Engineer: The target is a PF08818 domain protein from Bacteriovorax sp. BSW11_IV: MPTTFASEDIETKKIEYLLNSIEKSGATFERNGSTHKASEAKGHLAFKLQKATSMFLFFGPKKEIKASEFIEKIASKSSTTGEPYYIITAEGKKELGPWLTEKLKEYSN

The starting binder is a nanobody: EVQLVESGGGLVQAGESLRLSCAASGSIDGISAMGWYRQPPGKQREGVAAISSDGSTKYAESVKGRFAISKANAKNTVYLQMNSLRPEDTAVYYCKVLKLIRSYWGQGTQVTVSS

Predicted structure:
């Protein structure tokens, strides 16, 4: 018998969709000049999001993180160098932020 | 899936102590914070105490100095030591776990403090 209830807010679902889109892409990702597998890129962005948000989401007032804020503030650029993150596909190298913005448009509830 | 098992609630007299436990199991990798909310009768659920993965703690002003949160990392268990209990601490206490940005809630345990 389940004793646990998980949140179902729409912005959380969108962010999870974006992280899963990274993993499902199977693409190579570039961060600060180094390349990474899709699973590694997902993990890094999840960790970065977690570190930025955990205490205020837990203890603070009812604040959600919007998917657009995730893209802009977490998933677009390195906090250390300011360099954009990139996704590398058969079609070439593209900034990760714009790629995720296009994926967000594909989200269906 | 994260599963939470709460224990330790009950009926006590004002001034007494209780210790709540919440054990997390299942898909527990990536838990960033654990802690407690409470819902007093007829009122909104409010945060009580939280501990983050780096060990940082935060408390509601109404419980500072009386309640202490702690964590047994090897057991993925969070504890709330509640000292000097008052009738206004009467509430259903809910364990909350944050995994990434998703919240998981326990079913709650009743704490009743009689005068």
């Amino acid at each position: 018998m389940p004793t646990t209830f998980a949140s179902e807010d729409i912005e959380t679902k969108k962010i999870e969709y974006l992280l899963n889109s990274i993993e499902k892409s199977g693409a190579t990702f570039e961060r600060n000049g180094s390349t990474h597998k899709a699973s590694e890129a997902k993990g890094h962005l999840a960790f970065k999001l977690q570190k930025a948000t955990s205490m205020f989401l837990f203890f603070g007032p009812k604040k959600e993180i919007k998917a657009s804020e995730f893209i802009e503030k977490i998933a677009s650029k390195s906090s250390t160098t300011g360099e954009p993150y990139y996704i590398i596909t058969a079609e070439g190298k593209k900034e990760l932020g714009p790629w995720l913005t296009e994926k967000l448009k594909e989200y269906s509830n | 899936e994260v599963q939470l098992v709460e224990s330790g609630g009950g009926l006590v007299q004002a001034g007494e102590s209780l210790r709540l436990s919440c054990a997390a199991s299942g898909s527990i990798d990536g838990i960033s914070a654990m802690g407690w909310y409470r819902q007093p009768p007829g009122k909104q659920r409010e945060g009580v105490a939280a501990i983050s993965s780096d060990g940082s703690t935060k408390y509601a002003e109404s419980v500072k100095g009386r309640f202490a949160i702690s964590k047994a990392n090897a057991k993925n268990t969070v504890y709330l030591q509640m000292n000097s209990l008052r009738p206004e601490d009467t509430a259903v206490y809910y364990c909350k776990v944050l995994k990434l940005i998703r919240s998981y809630w326990g079913q709650g345990t009743q704490v009743t403090v009689s005068s």

How does it sit?

Analyst: The structures and binding changes here are computed, not measured in a lab. Numbering runs sequentially along each chain, not by an antibody scheme. Binder Ala33, Tyr37, Ala50, Lys96 and Leu98 gather around target Phe58. In CDR3, Ile101 rests against target Thr12, Ile15, Leu49 and Leu57, while Ser103 and Trp105 make backbone hydrogen bonds near the target's N-terminus.

Engineer: The first trial is Gly30Leu, at a CDR1 position with no steady target contact. Briefly, how does it change binding?

Analyst: It boosts predicted binding and becomes the reference, the design that further mutations build on. Leu30 meets target Ala46 and its backbone hydrogen-bonds to target Gln50, probably steadying the loop.

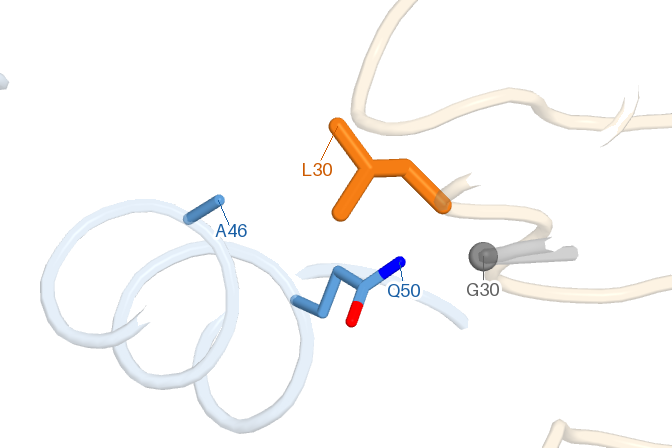
Gly30Leu, with the old residue gray, the new one orange, and target Ala46 and Gln50 blue. Here and below, any dashes link polar atoms that lie close in one sampled model; the description keeps to bonds found in a majority of the models.

Engineer: Leu30Thr changes that leucine, and Leu100Ile changes one touching target Ala46, Leu49 and Gln50. Does the pair tend to improve or spoil binding?

Analyst: It is predicted to spoil it badly. Thr30 has no lasting contact, and Ile100 keeps target Ala46 and Leu49 but loses Gln50. Both side chains branch near the backbone and may fit less well, though their effects are not separated.

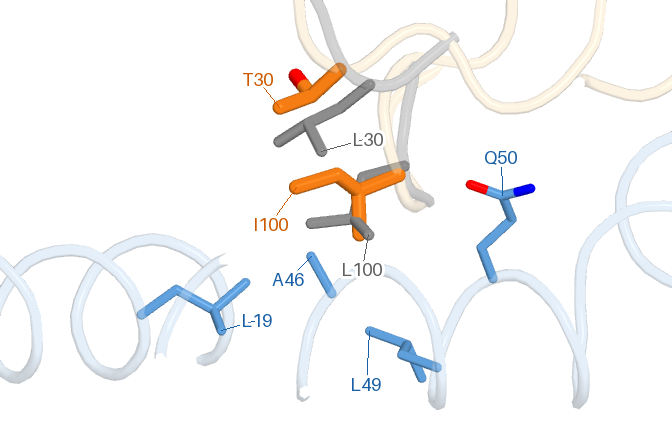
Leu100Ile and Leu30Thr with target Leu19, Ala46, Leu49 and Gln50.

Engineer: Binder Tyr104 lies against target Thr4 and Ala6. Is Tyr104Lys a stronger binder than the reference?

Analyst: No, it is modelled as weaker. Lys104 finds no steady partner, and binder Leu4 lets go of target Thr4. The ring probably helps hold the target's N-terminal stretch.

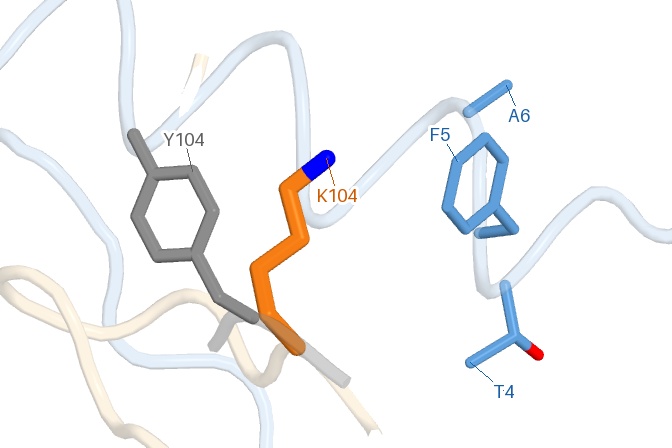
Tyr104Lys with target Thr4, Phe5 and Ala6.

Engineer: Binder Ala33 touches target Phe58, and binder Leu98 touches target Ser54 and Leu57. How does Ala33Met with Leu98Ile rank?

Analyst: Above the reference in predicted binding, so both are kept. Met33 spans target Ser54, Met55 and Phe58, while Ile98 meets target Leu57 and Phe58. Together they seem to cover this hydrophobic patch more fully.

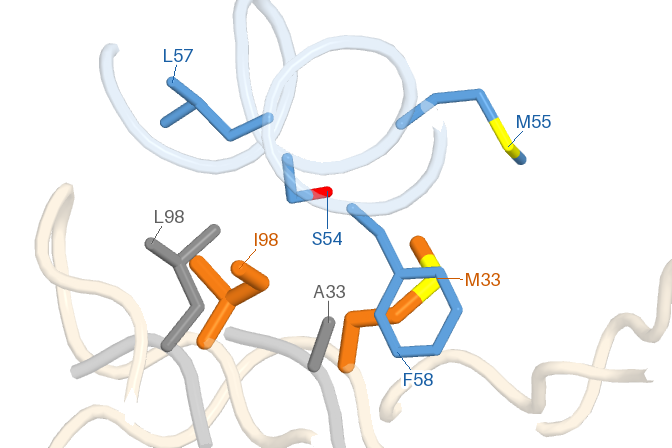
Leu98Ile and Ala33Met with target Ser54, Met55, Leu57 and Phe58.

Engineer: Binder Ile101 now sits among target Thr12, Ile15, Leu49, Leu57 and Ile65, and binder Tyr104 touches target Thr4. Is the binder worse after Ile101Phe and Tyr104Phe?

Analyst: Yes, it is expected to bind far worse. No reliable pose emerges, so contacts cannot explain it. A ring at 101 may simply be too bulky.

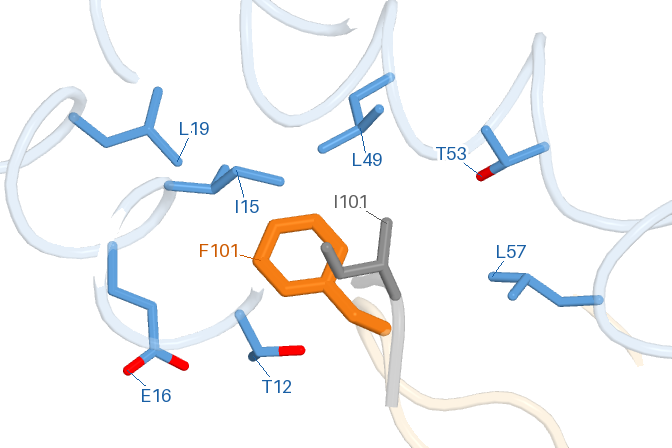
Ile101Phe with target residues including Thr12, Ile15, Leu49 and Leu57.

Engineer: Next come Ser32Gly, Lys58Tyr, Lys99Arg and, in that same pocket, Ile101Val. Ser32 touches target Gln50, Lys99 grazes it, and Lys58 rests on target Phe59. What happens to binding?

Analyst: Predicted binding rises, and all four join the reference. Tyr58 covers target Met55 and Phe59, Arg99 forms a salt bridge with target Glu16, Val101 keeps the pocket contacts except target Leu57, and Gly32 makes little contact. The pose shifts, moving binder Leu100 onto target Thr12 and Glu16. The ring and the charge pair are plausible contributors, but neither is tested alone.

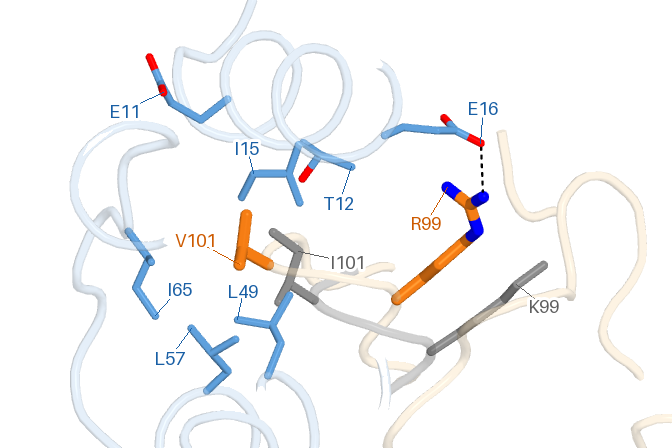
Ile101Val and Lys99Arg with target residues including Thr12, Ile15, Glu16 and Leu49.

Engineer: Binder Leu30 still bonds to target Gln50 through its backbone. Could you tell me whether Leu30Lys improves or spoils binding?

Analyst: It spoils it in the prediction. Lys30 reaches target Ala46, but the backbone bond goes, the pose shifts, and binder Arg99 loses target Glu16. Leucine may matter mainly for how it positions the loop.

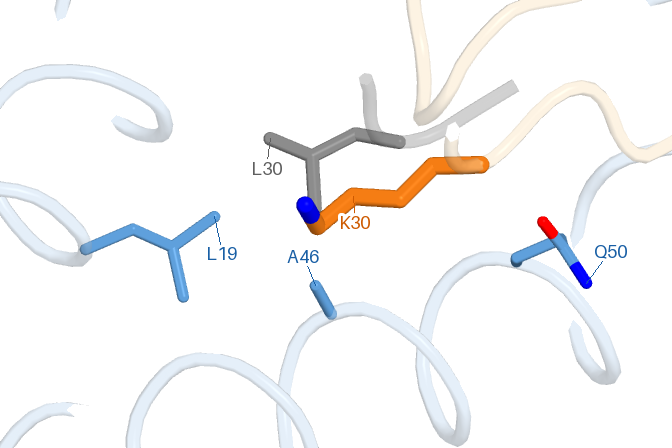
Leu30Lys with target Leu19, Ala46 and Gln50.

Engineer: Binder Gly32 grazes target Gln50 and Ser54. Binder Arg102 lies on target Glu8, pairs with target Asp9 and has a backbone bond to target Thr12. Is Gly32Tyr with Arg102Leu stronger?

Analyst: No, it is computed to be weaker. Tyr32 settles against target Gln50, but Leu102 keeps only target Glu8. Removing a positive charge beside two acidic residues is a likely cost.

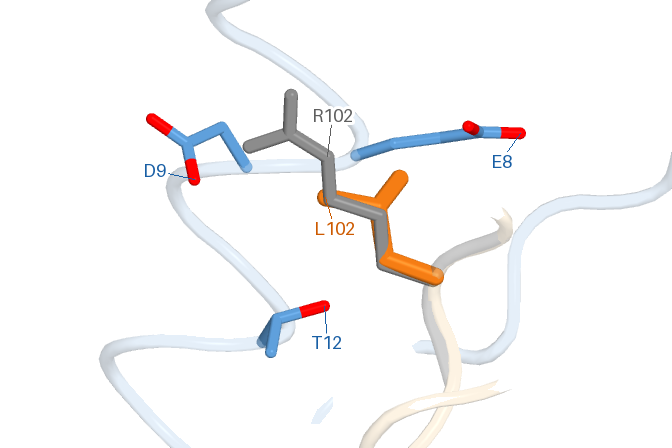
Arg102Leu with target Glu8, Asp9 and Thr12.

Engineer: Binder Gly35 only brushes target Phe58. Where does Gly35Ser rank?

Analyst: Far below the reference in predicted binding. Ser35 makes no steady contact, the pose moves, and target Phe58 loses its packing with binder Met33 and its hydrogen bond with binder Tyr37. Glycine probably leaves room for that ring.

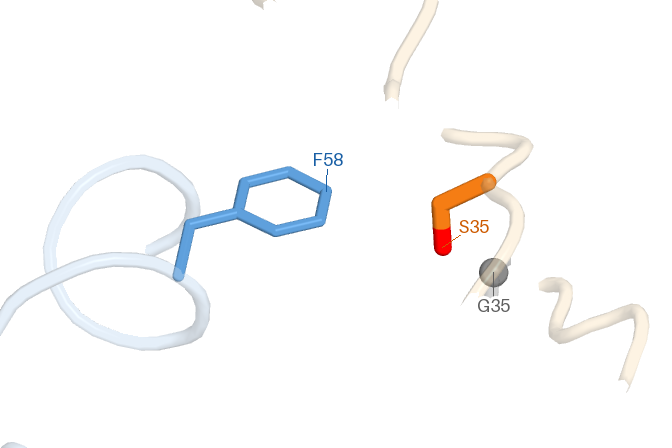
Gly35Ser with target Phe58.

Engineer: Gly55 in CDR2 has no stable target contact. Is the binder worse after Gly55Asp?

Analyst: No, it is predicted to bind about the same. Asp55 also stays clear of the target, which probably explains it. The mutation is not kept.

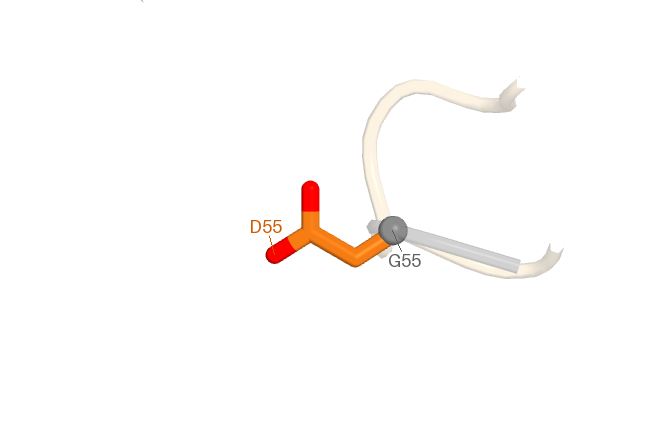
Gly55Asp, with no target residue near enough to draw.

Engineer: Met33Ala and Ile98Leu restore two starting residues. Met33 covers target Ser54, Met55 and Phe58, and Ile98 covers target Leu57 and Phe58. What is the effect?

Analyst: The pair erodes predicted binding. Ala33 scarcely reaches the patch, and Leu98 trades target Phe58 for Ser54. This again suggests that enclosing the target's ring matters.

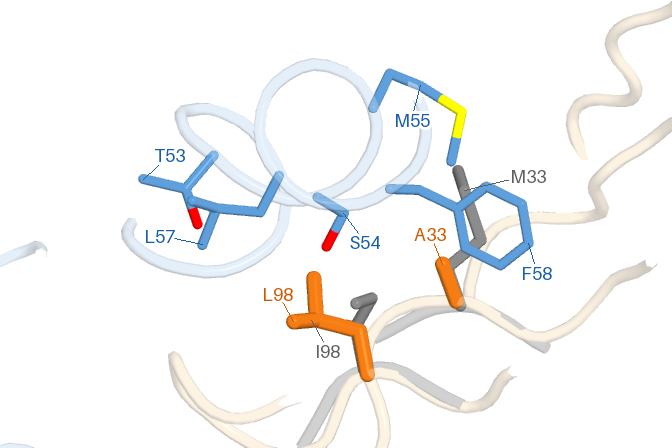
Ile98Leu and Met33Ala with target Thr53, Ser54, Met55, Leu57 and Phe58.

Engineer: Now take Leu30Lys, Asp54Leu, Leu100Asn and Ser103Lys. Leu30 bonds to target Gln50, Asp54 pairs with target Lys51, Leu100 lies on target Thr12 and Glu16, and Ser103 skims target Glu8. Do they improve or spoil binding?

Analyst: They are expected to spoil it severely. In a shifted pose, Lys30 touches target Ala46 and Lys103 bonds to target Ser7, but Leu54 and Asn100 make little or no contact. The salt bridges from binder positions 54 and 99 disappear, which may outweigh the gains.

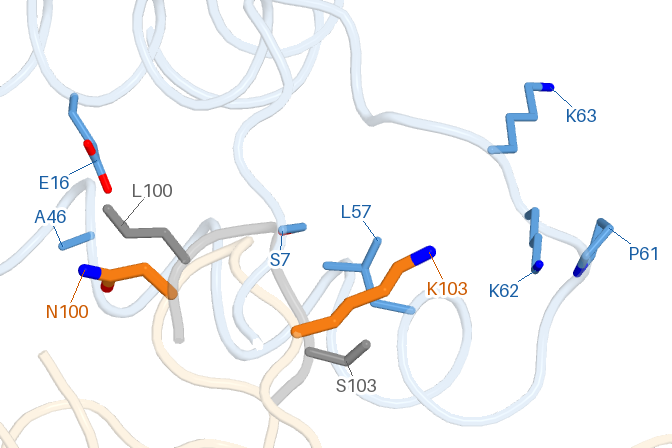
Leu100Asn and Ser103Lys with target residues including Ser7, Glu16, Ala46 and Leu57.

Engineer: Gly32His and Gly35Pro replace the glycines near target Gln50 and Phe58. With them, Val101Thr alters the pocket residue and Arg102Lys the partner of target Asp9. Is this variant stronger?

Analyst: No, it is predicted to be much weaker, with no dependable pose to interpret. Proline might distort the strand and crowd target Phe58, and threonine brings a hydroxyl into a largely nonpolar pocket.

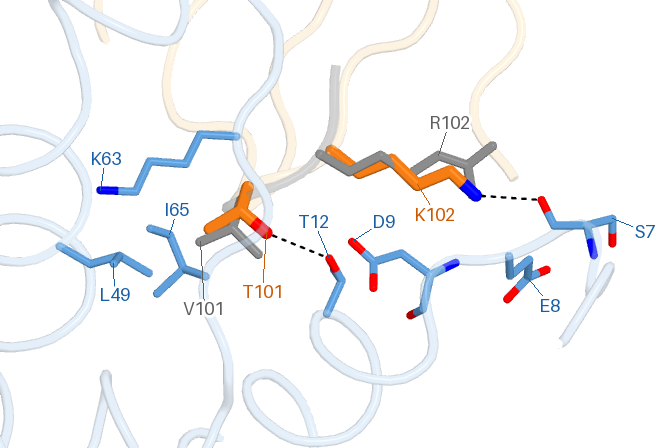
Val101Thr and Arg102Lys with target residues including Asp9, Thr12, Leu49 and Ile65.

Engineer: How do Ala50Tyr, Lys96Phe, Arg102Val and Ser103Gln rank together? Ala50 touches target Phe58 and Phe59, Lys96 hydrogen-bonds to the backbone of target Leu57 and Phe58, Arg102 pairs with target Asp9, and Ser103 skims target Glu8.

Analyst: Far below the reference, as modelled. The pose shifts, and although Tyr50 and Phe96 both touch target Phe58 and Gln103 bonds to target Leu57 and Lys62, the lysine's hydrogen bonds and the arginine's salt bridge are gone. Hydrophobic bulk seems a poor substitute for them.

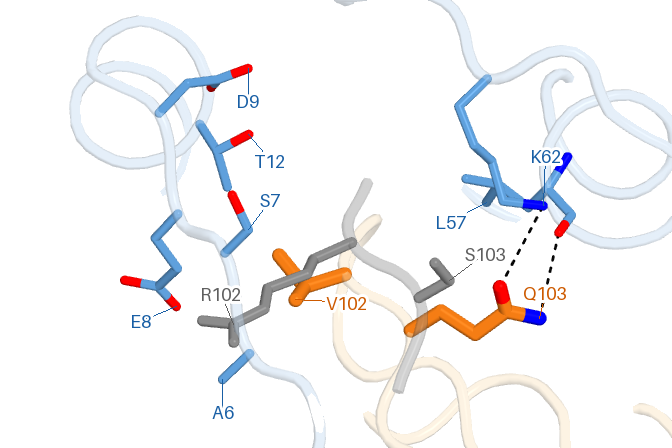
Arg102Val and Ser103Gln with target residues including Glu8, Asp9, Leu57 and Lys62.

Engineer: Binder Ile31 and Ser103 only graze target Gln50 and Glu8, respectively. Is binding worse after Ile31Leu and Ser103Asn?

Analyst: Yes, predicted binding is worse. Both new residues remain marginal, so their own contacts explain little. The effect may be indirect, since binder Ser53 loses target Gln50 and binder Val101 loses target Ile15.

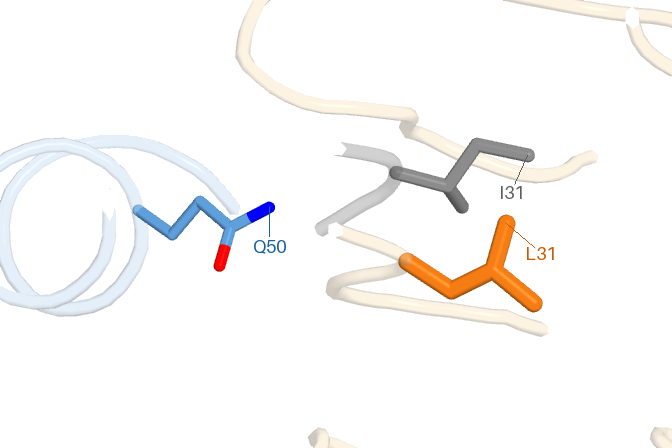
Ile31Leu with target Gln50.

Engineer: Consider Gly32Ser, Met33Ala, Leu100Gly and Val101Ile. Gly32 is near target Gln50, Met33 covers the target's Phe58 patch, Leu100 touches target Thr12 and Glu16, and Val101 occupies the pocket. How does binding change?

Analyst: It falls sharply in the prediction, leaving no trustworthy pose. Three mutations restore residues that previously allowed docking, so Gly100 is a suspect, as it removes packing and adds flexibility. It is not tested alone, however.

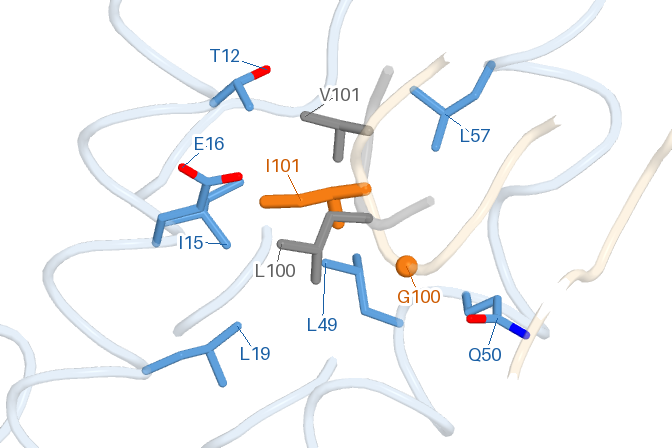
Val101Ile and Leu100Gly with target residues including Thr12, Ile15, Glu16 and Leu49.

Engineer: Do Met33Asn, Ser53Arg, Asp54Ser and Arg99Ile tend to improve or spoil binding? Met33 covers the same patch, Ser53 bonds to target Gln50, and Asp54 and Arg99 pair with target Lys51 and Glu16.

Analyst: They are predicted to spoil it greatly. The pose changes and Arg53 meets target Phe47, but Asn33 hardly reaches the target and both salt bridges vanish. Lost packing and lost charge pairs probably both contribute.

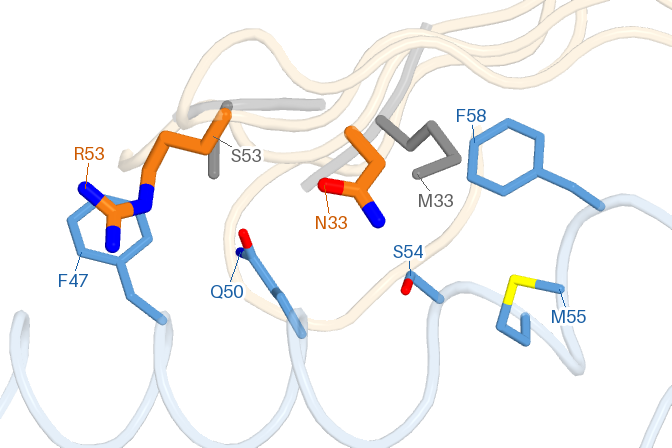
Met33Asn and Ser53Arg with target Phe47, Gln50, Ser54, Met55 and Phe58.

Engineer: Which design is best overall?

Analyst: The one carrying Gly30Leu, Ser32Gly, Ala33Met, Lys58Tyr, Leu98Ile, Lys99Arg and Ile101Val. It is predicted to bind far better than the start, with a confidently modelled interface. Its sequence is: EVQLVESGGGLVQAGESLRLSCAASGSIDLIGMMGWYRQPPGKQREGVAAISSDGSTYYAESVKGRFAISKANAKNTVYLQMNSLRPEDTAVYYCKVIRLVRSYWGQGTQVTVSS

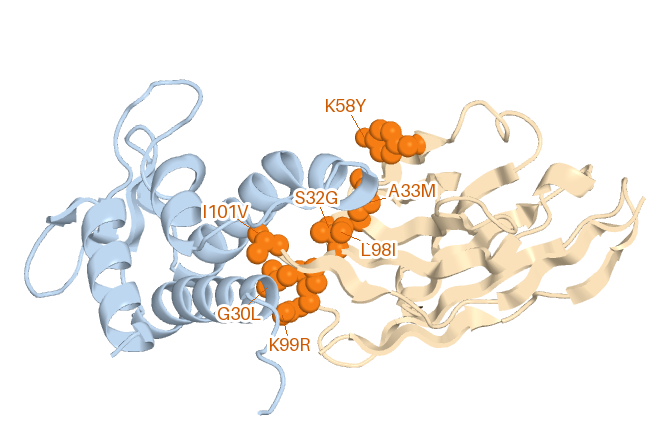
The final complex, with the target pale blue, the binder pale orange and side chains that differ from the start as orange spheres.

Engineer: What does this target want from a binder?

Analyst: The predictions favor a close hydrophobic fit around target Met55, Leu57, Phe58 and Phe59, supplied by binder Met33, Tyr37, Ala50, Tyr58 and Ile98. Binder Gly35 appears to leave the necessary room, while Tyr37 and Lys96 hydrogen-bond to the target's backbone.

They also favor aliphatic side chains at binder positions 100 and 101, the latter tucked against target Ile15, Leu49 and Ile65. Binder Leu30 and Ser53 hold target Gln50, and binder Asp54, Arg99 and Arg102 supply opposite charges to target Lys51, Glu16 and Asp9.

In the binder, they disfavor a side chain at 35 and lysine at 30 or 104. Aromatic bulk at 50, 96 or 101, small or polar residues at 33 or 100, and removal of the salt bridges also look worth avoiding, though that evidence comes only from combined mutations.